Side-chain replacements in a minibinder against a DUF4783 domain-containing protein

The starting design was a 69-residue minibinder that laid two helices across the strands and neighbouring loops of its target, a DUF4783 domain-containing protein. All structures were computed, and each change in binding reflects how a prediction rated that variant's interface, with nothing measured.

Target sequence: MVRSLFLLIISLSSLYSPNAYQADIIDDLSSYFRSGNAKEVAKNFASTIELIIVDEEDVYSKAQGEQILKDFFTKHPPVKASIFHKINTNPNYRFGVISLTTSKENFRVSVTMKKFNNNFQITELRIEAAKD

Starting design: SEEEKMKQKYIDLYIDLIGYGIKKLIKWLREKAAVEPGSARAKELEQDIENITFAIITVVQELIELLNQ

The two are predicted to dock like this:
Amino acid sequence: MVRSLFLLIISLSSLYSPNAYQADIIDDLSSYFRSGNAKEVAKNFASTIELIIVDEEDVYSKAQGEQILKDFFTKHPPVKASIFHKINTNPNYRFGVISLTTSKENFRVSVTMKKFNNNFQITELRIEAAKD
Amino acid sequence: SEEEKMKQKYIDLYIDLIGYGIKKLIKWLREKAAVEPGSARAKELEQDIENITFAIITVVQELIELLNQ
Repeated sequence: MVRSLFLLIISLSSLYSPNAYQADIIDDLSSYFRSGNAKEVAKNFASTIELIIVDEEDVYSKAQGEQILKDFFTKHPPVKASIFHKINTNPNYRFGVISLTTSKENFRVSVTMKKFNNNFQITELRIEAAKD
Repeated sequence: SEEEKMKQKYIDLYIDLIGYGIKKLIKWLREKAAVEPGSARAKELEQDIENITFAIITVVQELIELLNQ
């Protein structure tokens, strides 16, 4: 019984894994940061979002946040982005840390997401200068 | 070594995440005390407090594991 159930669980995990078709939302966001695509990132913003960009902190509308992020990418064109860390401790919360490389300066991007109506939206985005 | 530099990057990250999480937790606990119990805002704060508490605990555990290596 237990051995057979264990093998079944492993098999089902392989079948239900979305790795090839459905990427984790943090993986998608990392790709958008890599391409400097503020519009795609902002589609994931909650109706209000807290932005902390190099210690400048305030709460913005989704549209204001998109423009601020667009301006950031203009000043700091991305070269590379990769996921440094993820926290997934309960079904209603996602947190990811993205390492963002630009030609002259590197940043650490912290993304906090909450689930609203079965969809994760960004409630906080923190962009800090990173030390090498 | 590269291994020591990577380990230090994680330690620095964990320390920052814990500190920032506690700051948010304190802010939200204070705000919850100032809003009407049972209000929509109070319920939102309760969820935020729960989420950040679990995240803090997780990062503390990861830091302990890393330092015991």

On binder helix 1, Tyr10, Leu13, Tyr14 and Leu17 covered a largely nonpolar target patch around Phe84, His85, Phe95 and Val97. Asp16 paired with target Arg108, Tyr20 hydrogen-bonded to target Glu124, and Lys24 bridged target Glu50 and Glu124. On helix 2, Glu44 and Asp48 paired with target Lys114, while Asn51, Ala55, Thr58, Val59 and Glu62 lined the target from Tyr93 to His85. Each step modified the current lead, meaning the best design up to that point.

Step 1, p.Leu17Phe, gave a far poorer predicted binder. The ring kept leucine's contact with target Phe95 and reached Ile87, but binder Ala55 and Thr58 lost their packing against target Tyr93 and Ile87, respectively. The added bulk may have displaced helix 2.

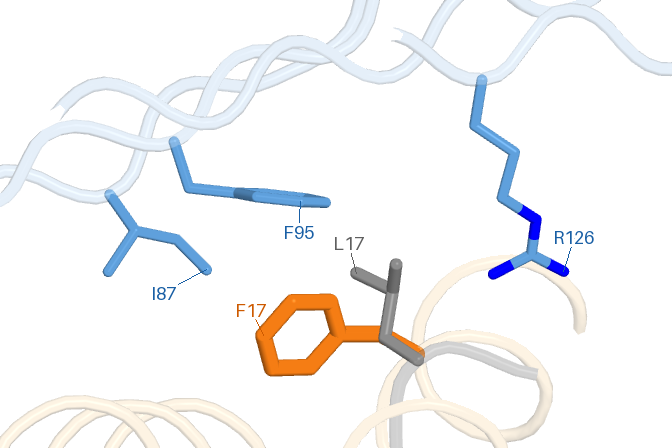
The p.Leu17Phe site, with the old side chain in gray, the new one in orange, and target Ile87, Phe95 and Arg126 in blue. These views use one predicted model apiece and draw its polar contacts as dashes; the text goes by what most predictions agree on, which may be fewer bonds.

In step 2, p.Asp16Tyr underperformed severely in silico. Tyrosine lay against target Arg108 and hydrogen-bonded to Glu128, but the salt bridge to Arg108 disappeared, as did binder Leu13's contact with that arginine. A neutral ring apparently could not substitute for the charge pair.

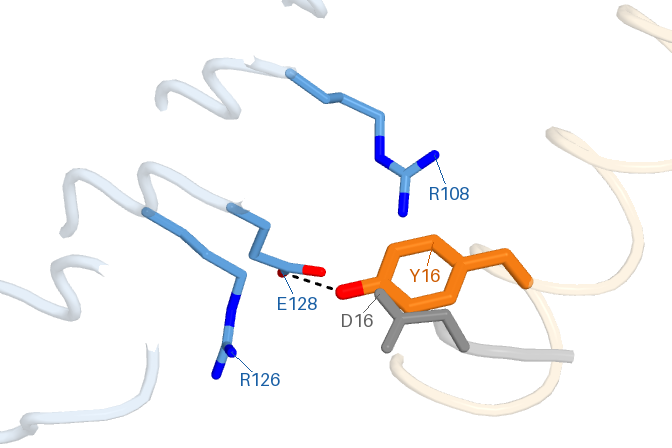
The p.Asp16Tyr site with target Arg108, Arg126 and Glu128.

Step 3 introduced p.Lys24Leu, and the variant was a much poorer predicted binder. Leucine could not reproduce lysine's salt bridges to target Glu50 and Glu124, and the binder could no longer be placed reliably. This acidic pair probably needed a positive partner.

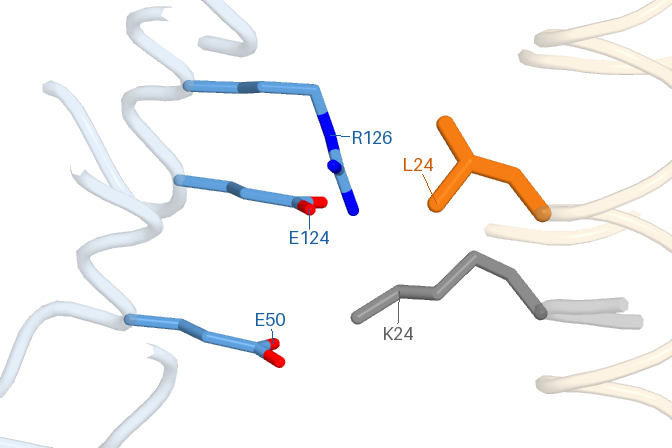
The p.Lys24Leu site with target Glu50, Glu124 and Arg126.

With p.Asp48Tyr, step 4 greatly underperformed the current lead in silico. Aspartate had paired with target Lys114, whereas the tyrosine variant had no dependable binding geometry. Lost charge, added bulk or both could have been responsible.

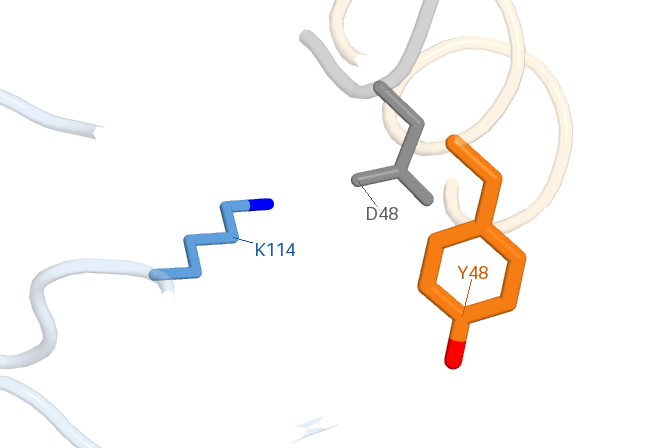
The p.Asp48Tyr site with target Lys114.

Step 5 combined p.Asp16Pro/p.Tyr20Phe/p.Lys24Gly/p.Asn51Asp and produced a far poorer predicted binder, whose placement was uncertain. The replacements removed groups that had bonded to target Arg108, Glu124 and Glu50, and put a charge beside target Asn90. Proline and glycine also tend to destabilize helices, but no single cause was isolated.

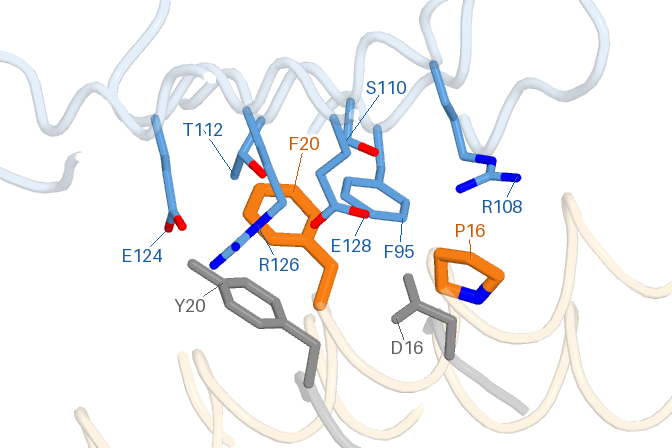
The p.Tyr20Phe and p.Asp16Pro sites with target Phe95, Arg108, Glu124 and Arg126 among their neighbours.

In step 6, p.Lys9Arg performed about as well as the current lead in silico. Arginine rested on target Phe84, which lysine had only grazed, and binder Lys27 gained a salt bridge to target Glu57. These contacts brought no evident benefit, so the starting design remained the current lead.

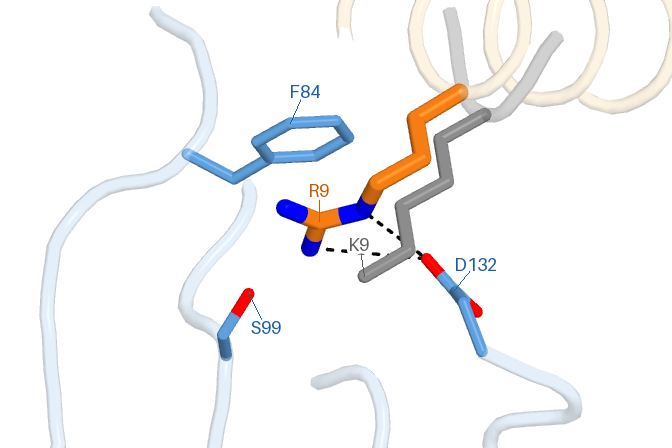
The p.Lys9Arg site with target Phe84, Ser99 and Asp132.

Step 7, p.Tyr14Phe, outperformed the starting design in silico and was carried forward. Both rings packed against target His85, so the contacts did not explain the gain. Possibly the tyrosine hydroxyl had been costly to shield from water.

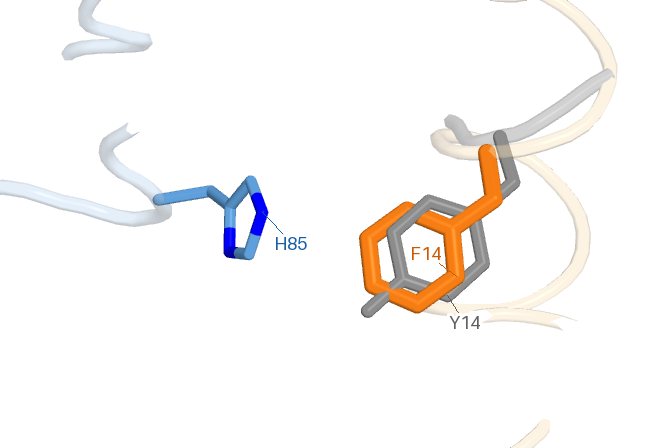
The p.Tyr14Phe site with target His85.

Step 8 introduced p.Lys24Gly and yielded a poorer predicted binder. The bridges to target Glu50 and Glu124 were lost and the binder shifted, its Tyr20 moving from target Glu124 to Glu128 and its Val59 leaving target Ile87. Together with the leucine result, this suggested that Lys24 held the binder in register.

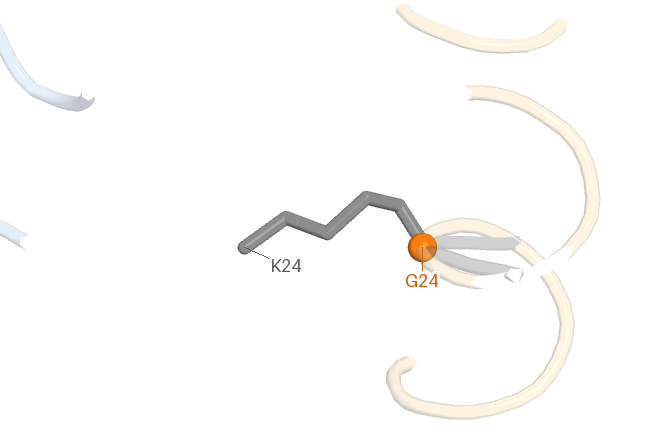
The p.Lys24Gly site, with the old binder laid onto the new pose and no target residue near enough to draw.

In step 9, p.Tyr10Lys/p.Tyr20His/p.Phe54Gln/p.Ala55Phe made a better predicted binder, which became the current lead. Lys10 kept tyrosine's packing and backbone hydrogen bond at target Phe84 and added a bond to His85. His20 preserved the contacts with target Glu124 and Arg126, while Gln54 hydrogen-bonded to target Asn90, which phenylalanine had scarcely reached. Phe55 spread over target Ile87, Tyr93 and Phe95, where alanine had met only Tyr93. Elsewhere, binder Asp16 gained a bridge to target Arg126 but neared the like-charged Glu128, and binder Val59 left target Ile87. Fuller nonpolar packing and new hydrogen bonds may both have helped, although their shares could not be separated.

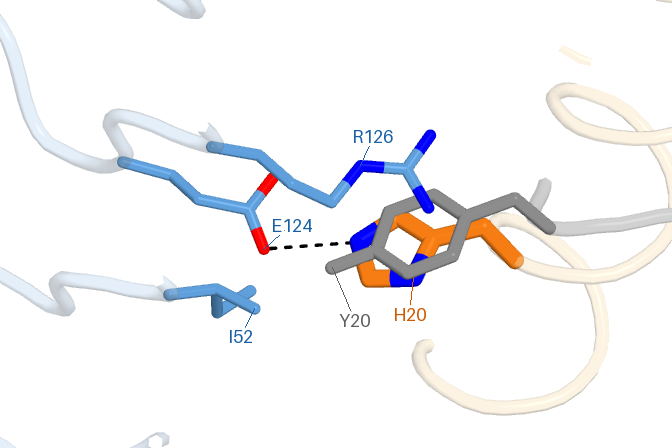
The p.Tyr20His site with target Ile52, Glu124 and Arg126.

Step 10, p.Lys10Val, underperformed in silico. Valine still touched target Phe84 but lost lysine's hydrogen bonds to that residue's backbone and to target His85. The position seemed to suit a long side chain with a polar tip.

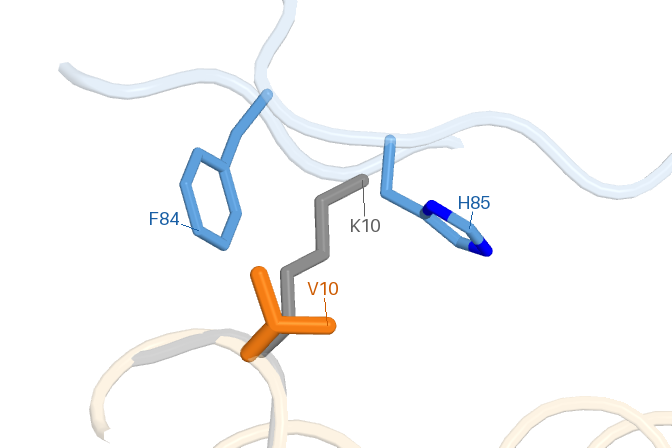
The p.Lys10Val site with target Phe84 and His85.

With p.His20Trp, step 11 was neither a better nor a poorer predicted binder, and histidine stayed. Tryptophan, also a hydrogen-bond donor, retained the contacts with target Glu124 and Arg126 and added packing against Phe95. Binder Asp16 lost its bridge to target Arg126 but escaped Glu128, so gains and losses may have cancelled.

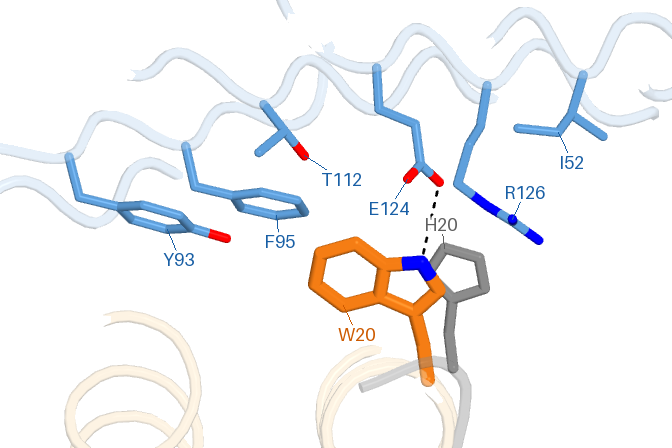
The p.His20Trp site with target Ile52, Tyr93, Phe95, Thr112, Glu124 and Arg126.

Step 12 combined p.Lys10Ala/p.Leu13Met/p.Thr58Ile/p.Glu62Asp and underperformed the current lead in silico. Met13 kept leucine's partners and Asp62 still bonded to target His85. However, Ala10 lost the hydrogen bonds to target Phe84 and His85, Ile58 lost threonine's bond to target Thr89, and binder Met6 left target Phe84. The missing polar contacts were a plausible cause, though no replacement could be singled out.

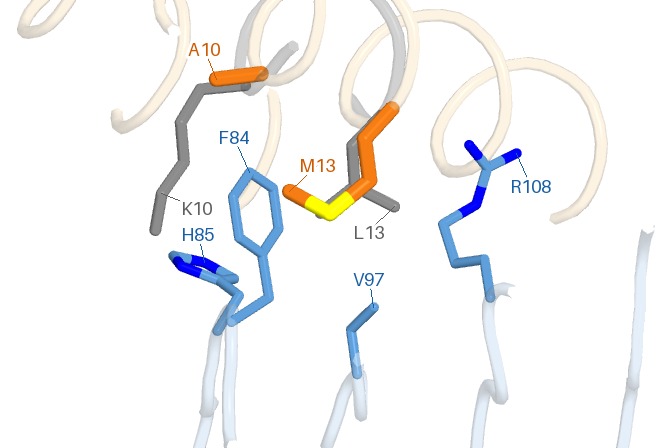
The p.Leu13Met and p.Lys10Ala sites with target Phe84, His85, Val97 and Arg108.

In step 13, p.Asn51Trp gave a better predicted binder and was retained. Tryptophan exchanged asparagine's hydrogen bond to target Asn90 for packing across Asn90, Tyr93 and Thr112. Binder Gln47 and Asp48 gained hydrogen bonds to target Tyr93, while binder Phe55 left that ring and Gln54 lost its bond to target Asn90. The broad indole probably filled space beside the loop that asparagine had left open.

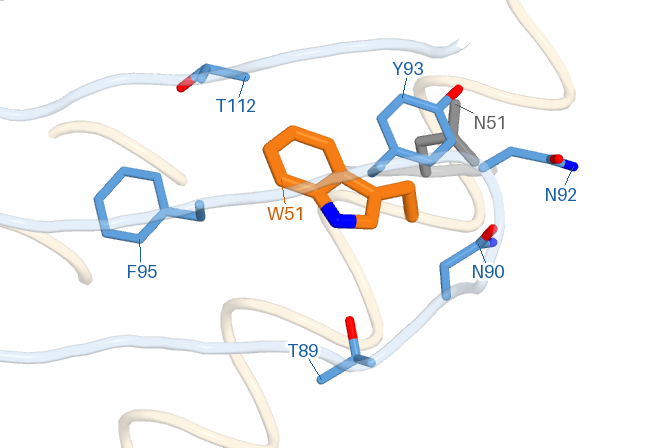
The p.Asn51Trp site with target Thr89, Asn90, Asn92, Tyr93, Phe95 and Thr112.

Step 14, p.Gln54Asn, roughly matched the current lead in silico and was not adopted. Glutamine had rested on target Thr89, which the shorter amide only brushed, suggesting that this loop contact contributed little.

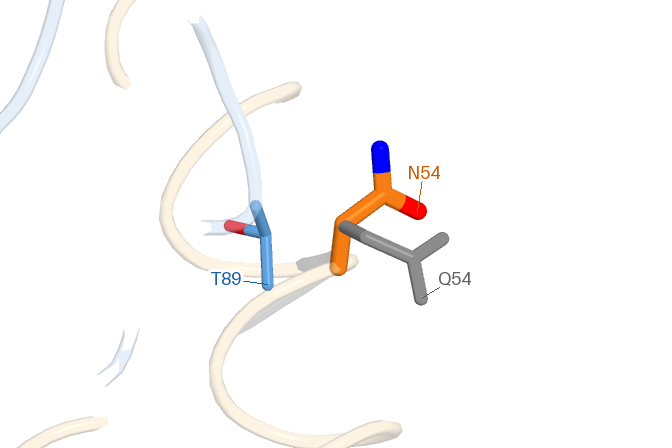
The p.Gln54Asn site with target Thr89.

Step 15 introduced p.Gln47Glu, giving a comparable predicted binder, so glutamine was kept. The backbone hydrogen bond with target Tyr93 persisted, and glutamate added a salt bridge to target Lys114. That lysine was already paired with binder Asp48, perhaps making another acid redundant.

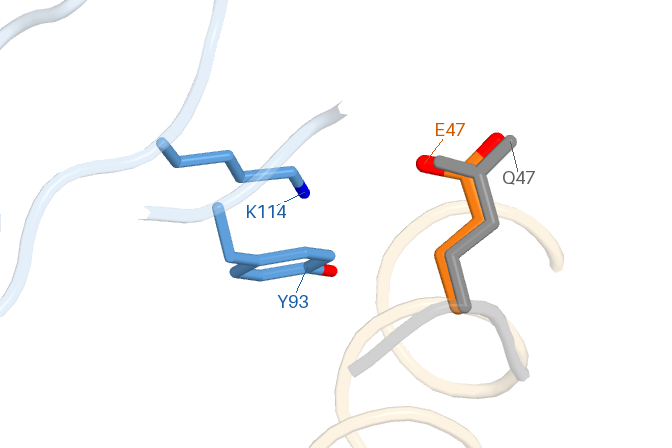
The p.Gln47Glu site with target Tyr93 and Lys114.

In step 16, p.Glu62Tyr neither outperformed nor underperformed in silico and was set aside. Tyrosine traded glutamate's hydrogen bond to target His85 for packing against His85 and Ile87. Binder Lys10 also lost its bond to that histidine, and binder Gln54 left target Thr89. The ring's packing may have offset these losses.

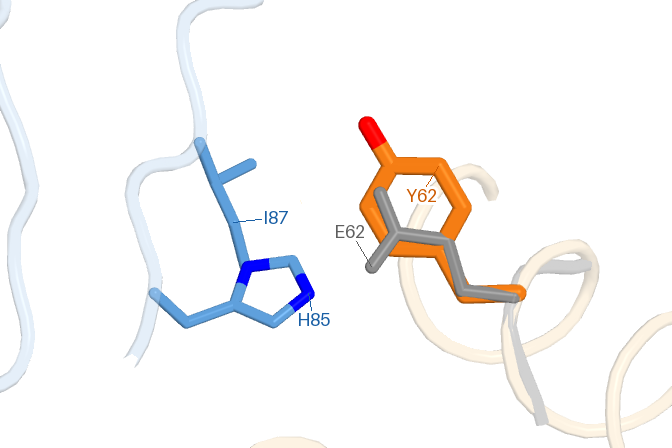
The p.Glu62Tyr site with target His85 and Ile87.

With p.Lys10Arg, step 17 was about level with the current lead in silico, and lysine stayed. Arginine kept the contacts with target Phe84 and His85 and restored the bond to the Phe84 backbone, which lysine no longer made in this background. The two long, basic side chains appeared interchangeable.

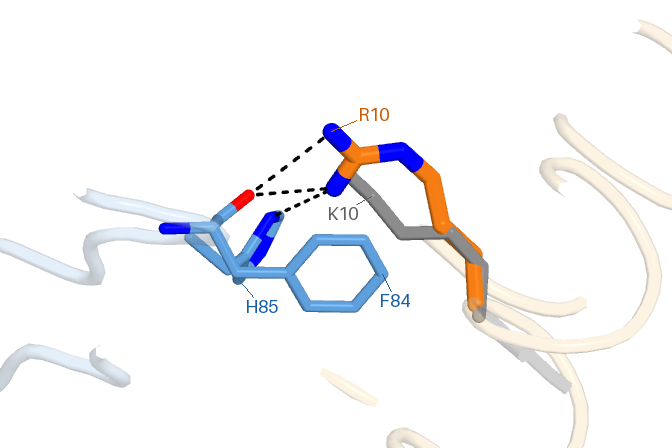
The p.Lys10Arg site with target Phe84 and His85.

Step 18, p.Lys10Thr/p.Leu13Tyr/p.Leu17Val/p.Gln54Asn, produced a poorer predicted binder. Tyr13 kept leucine's partners and added a hydrogen bond to target His85, but Thr10, Val17 and Asn54 withdrew from target Phe84, Phe95 and Thr89, respectively. Binder Met6 and Phe14 also lost their packing. Because p.Gln54Asn alone had been neutral, the helix 1 replacements were the likelier cause.

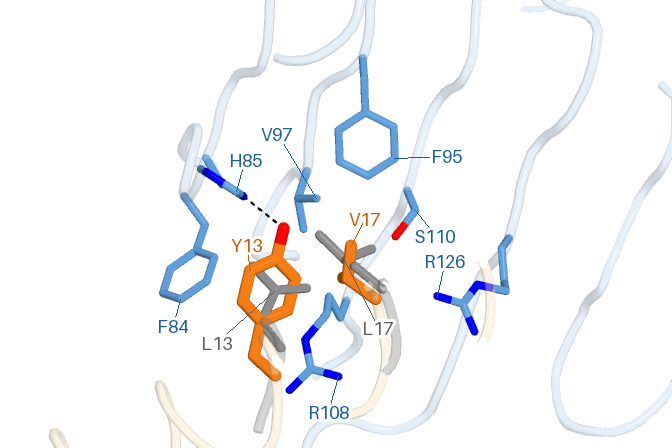
The p.Leu13Tyr and p.Leu17Val sites with target Phe84, His85, Phe95, Val97 and Arg108 among their neighbours.

In step 19, p.His20Arg gave a similar predicted binder and was not carried forward. Arginine gave up histidine's bond to target Glu124 for a hydrogen bond to Ser110 and a salt bridge to Glu128. It also sat near the positive charges of target Arg108 and Arg126, and binder Asp16 lost its bridge to the latter, which may have balanced the gains.

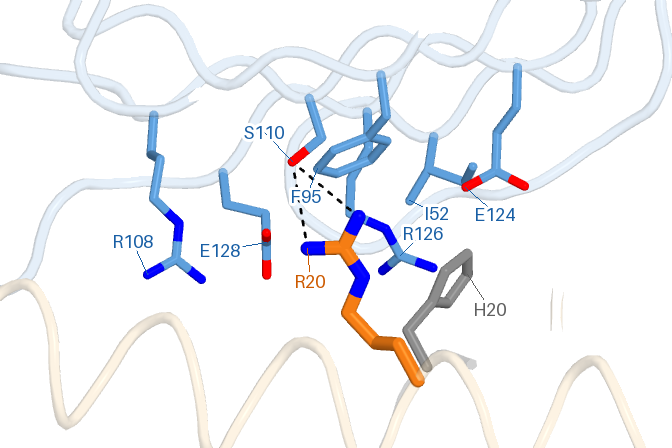
The p.His20Arg site with target Arg108, Ser110, Glu124, Arg126 and Glu128 among its neighbours.

The best design overall was that of step 13, carrying p.Tyr10Lys/p.Tyr14Phe/p.Tyr20His/p.Asn51Trp/p.Phe54Gln/p.Ala55Phe. It was a far better predicted binder than the starting design, and its interface was modelled with confidence.

Final design: SEEEKMKQKKIDLFIDLIGHGIKKLIKWLREKAAVEPGSARAKELEQDIEWITQFIITVVQELIELLNQ

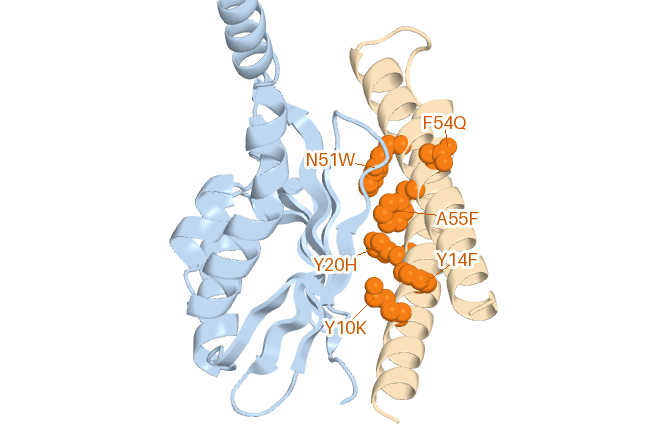
The whole final complex, with the target in pale blue, the binder in pale orange and side chains that differ from the start as orange spheres.

Against this target, the predictions favored nonpolar packing flanked by complementary charges. The charged anchors were binder Lys24 opposite target Glu50 and Glu124, Asp16 opposite target Arg108, and Asp48 opposite target Lys114. The favored packing came from binder Leu13 around target Phe84 and Val97, Phe14 on target His85, Leu17 on target Phe95, and Trp51 on target Tyr93. Binder Phe55 covered target Ile87 and Phe95, although it was never tested alone. Binder position 10 did best with a long hydrogen-bond donor such as lysine or arginine, position 20 accepted histidine, tryptophan or arginine, and positions 9, 47, 54 and 62 tolerated the single replacements tried. The predictions disfavored neutral residues at the charged anchors, phenylalanine at position 17 and short side chains at position 10, and they did not reward extra salt bridges alone.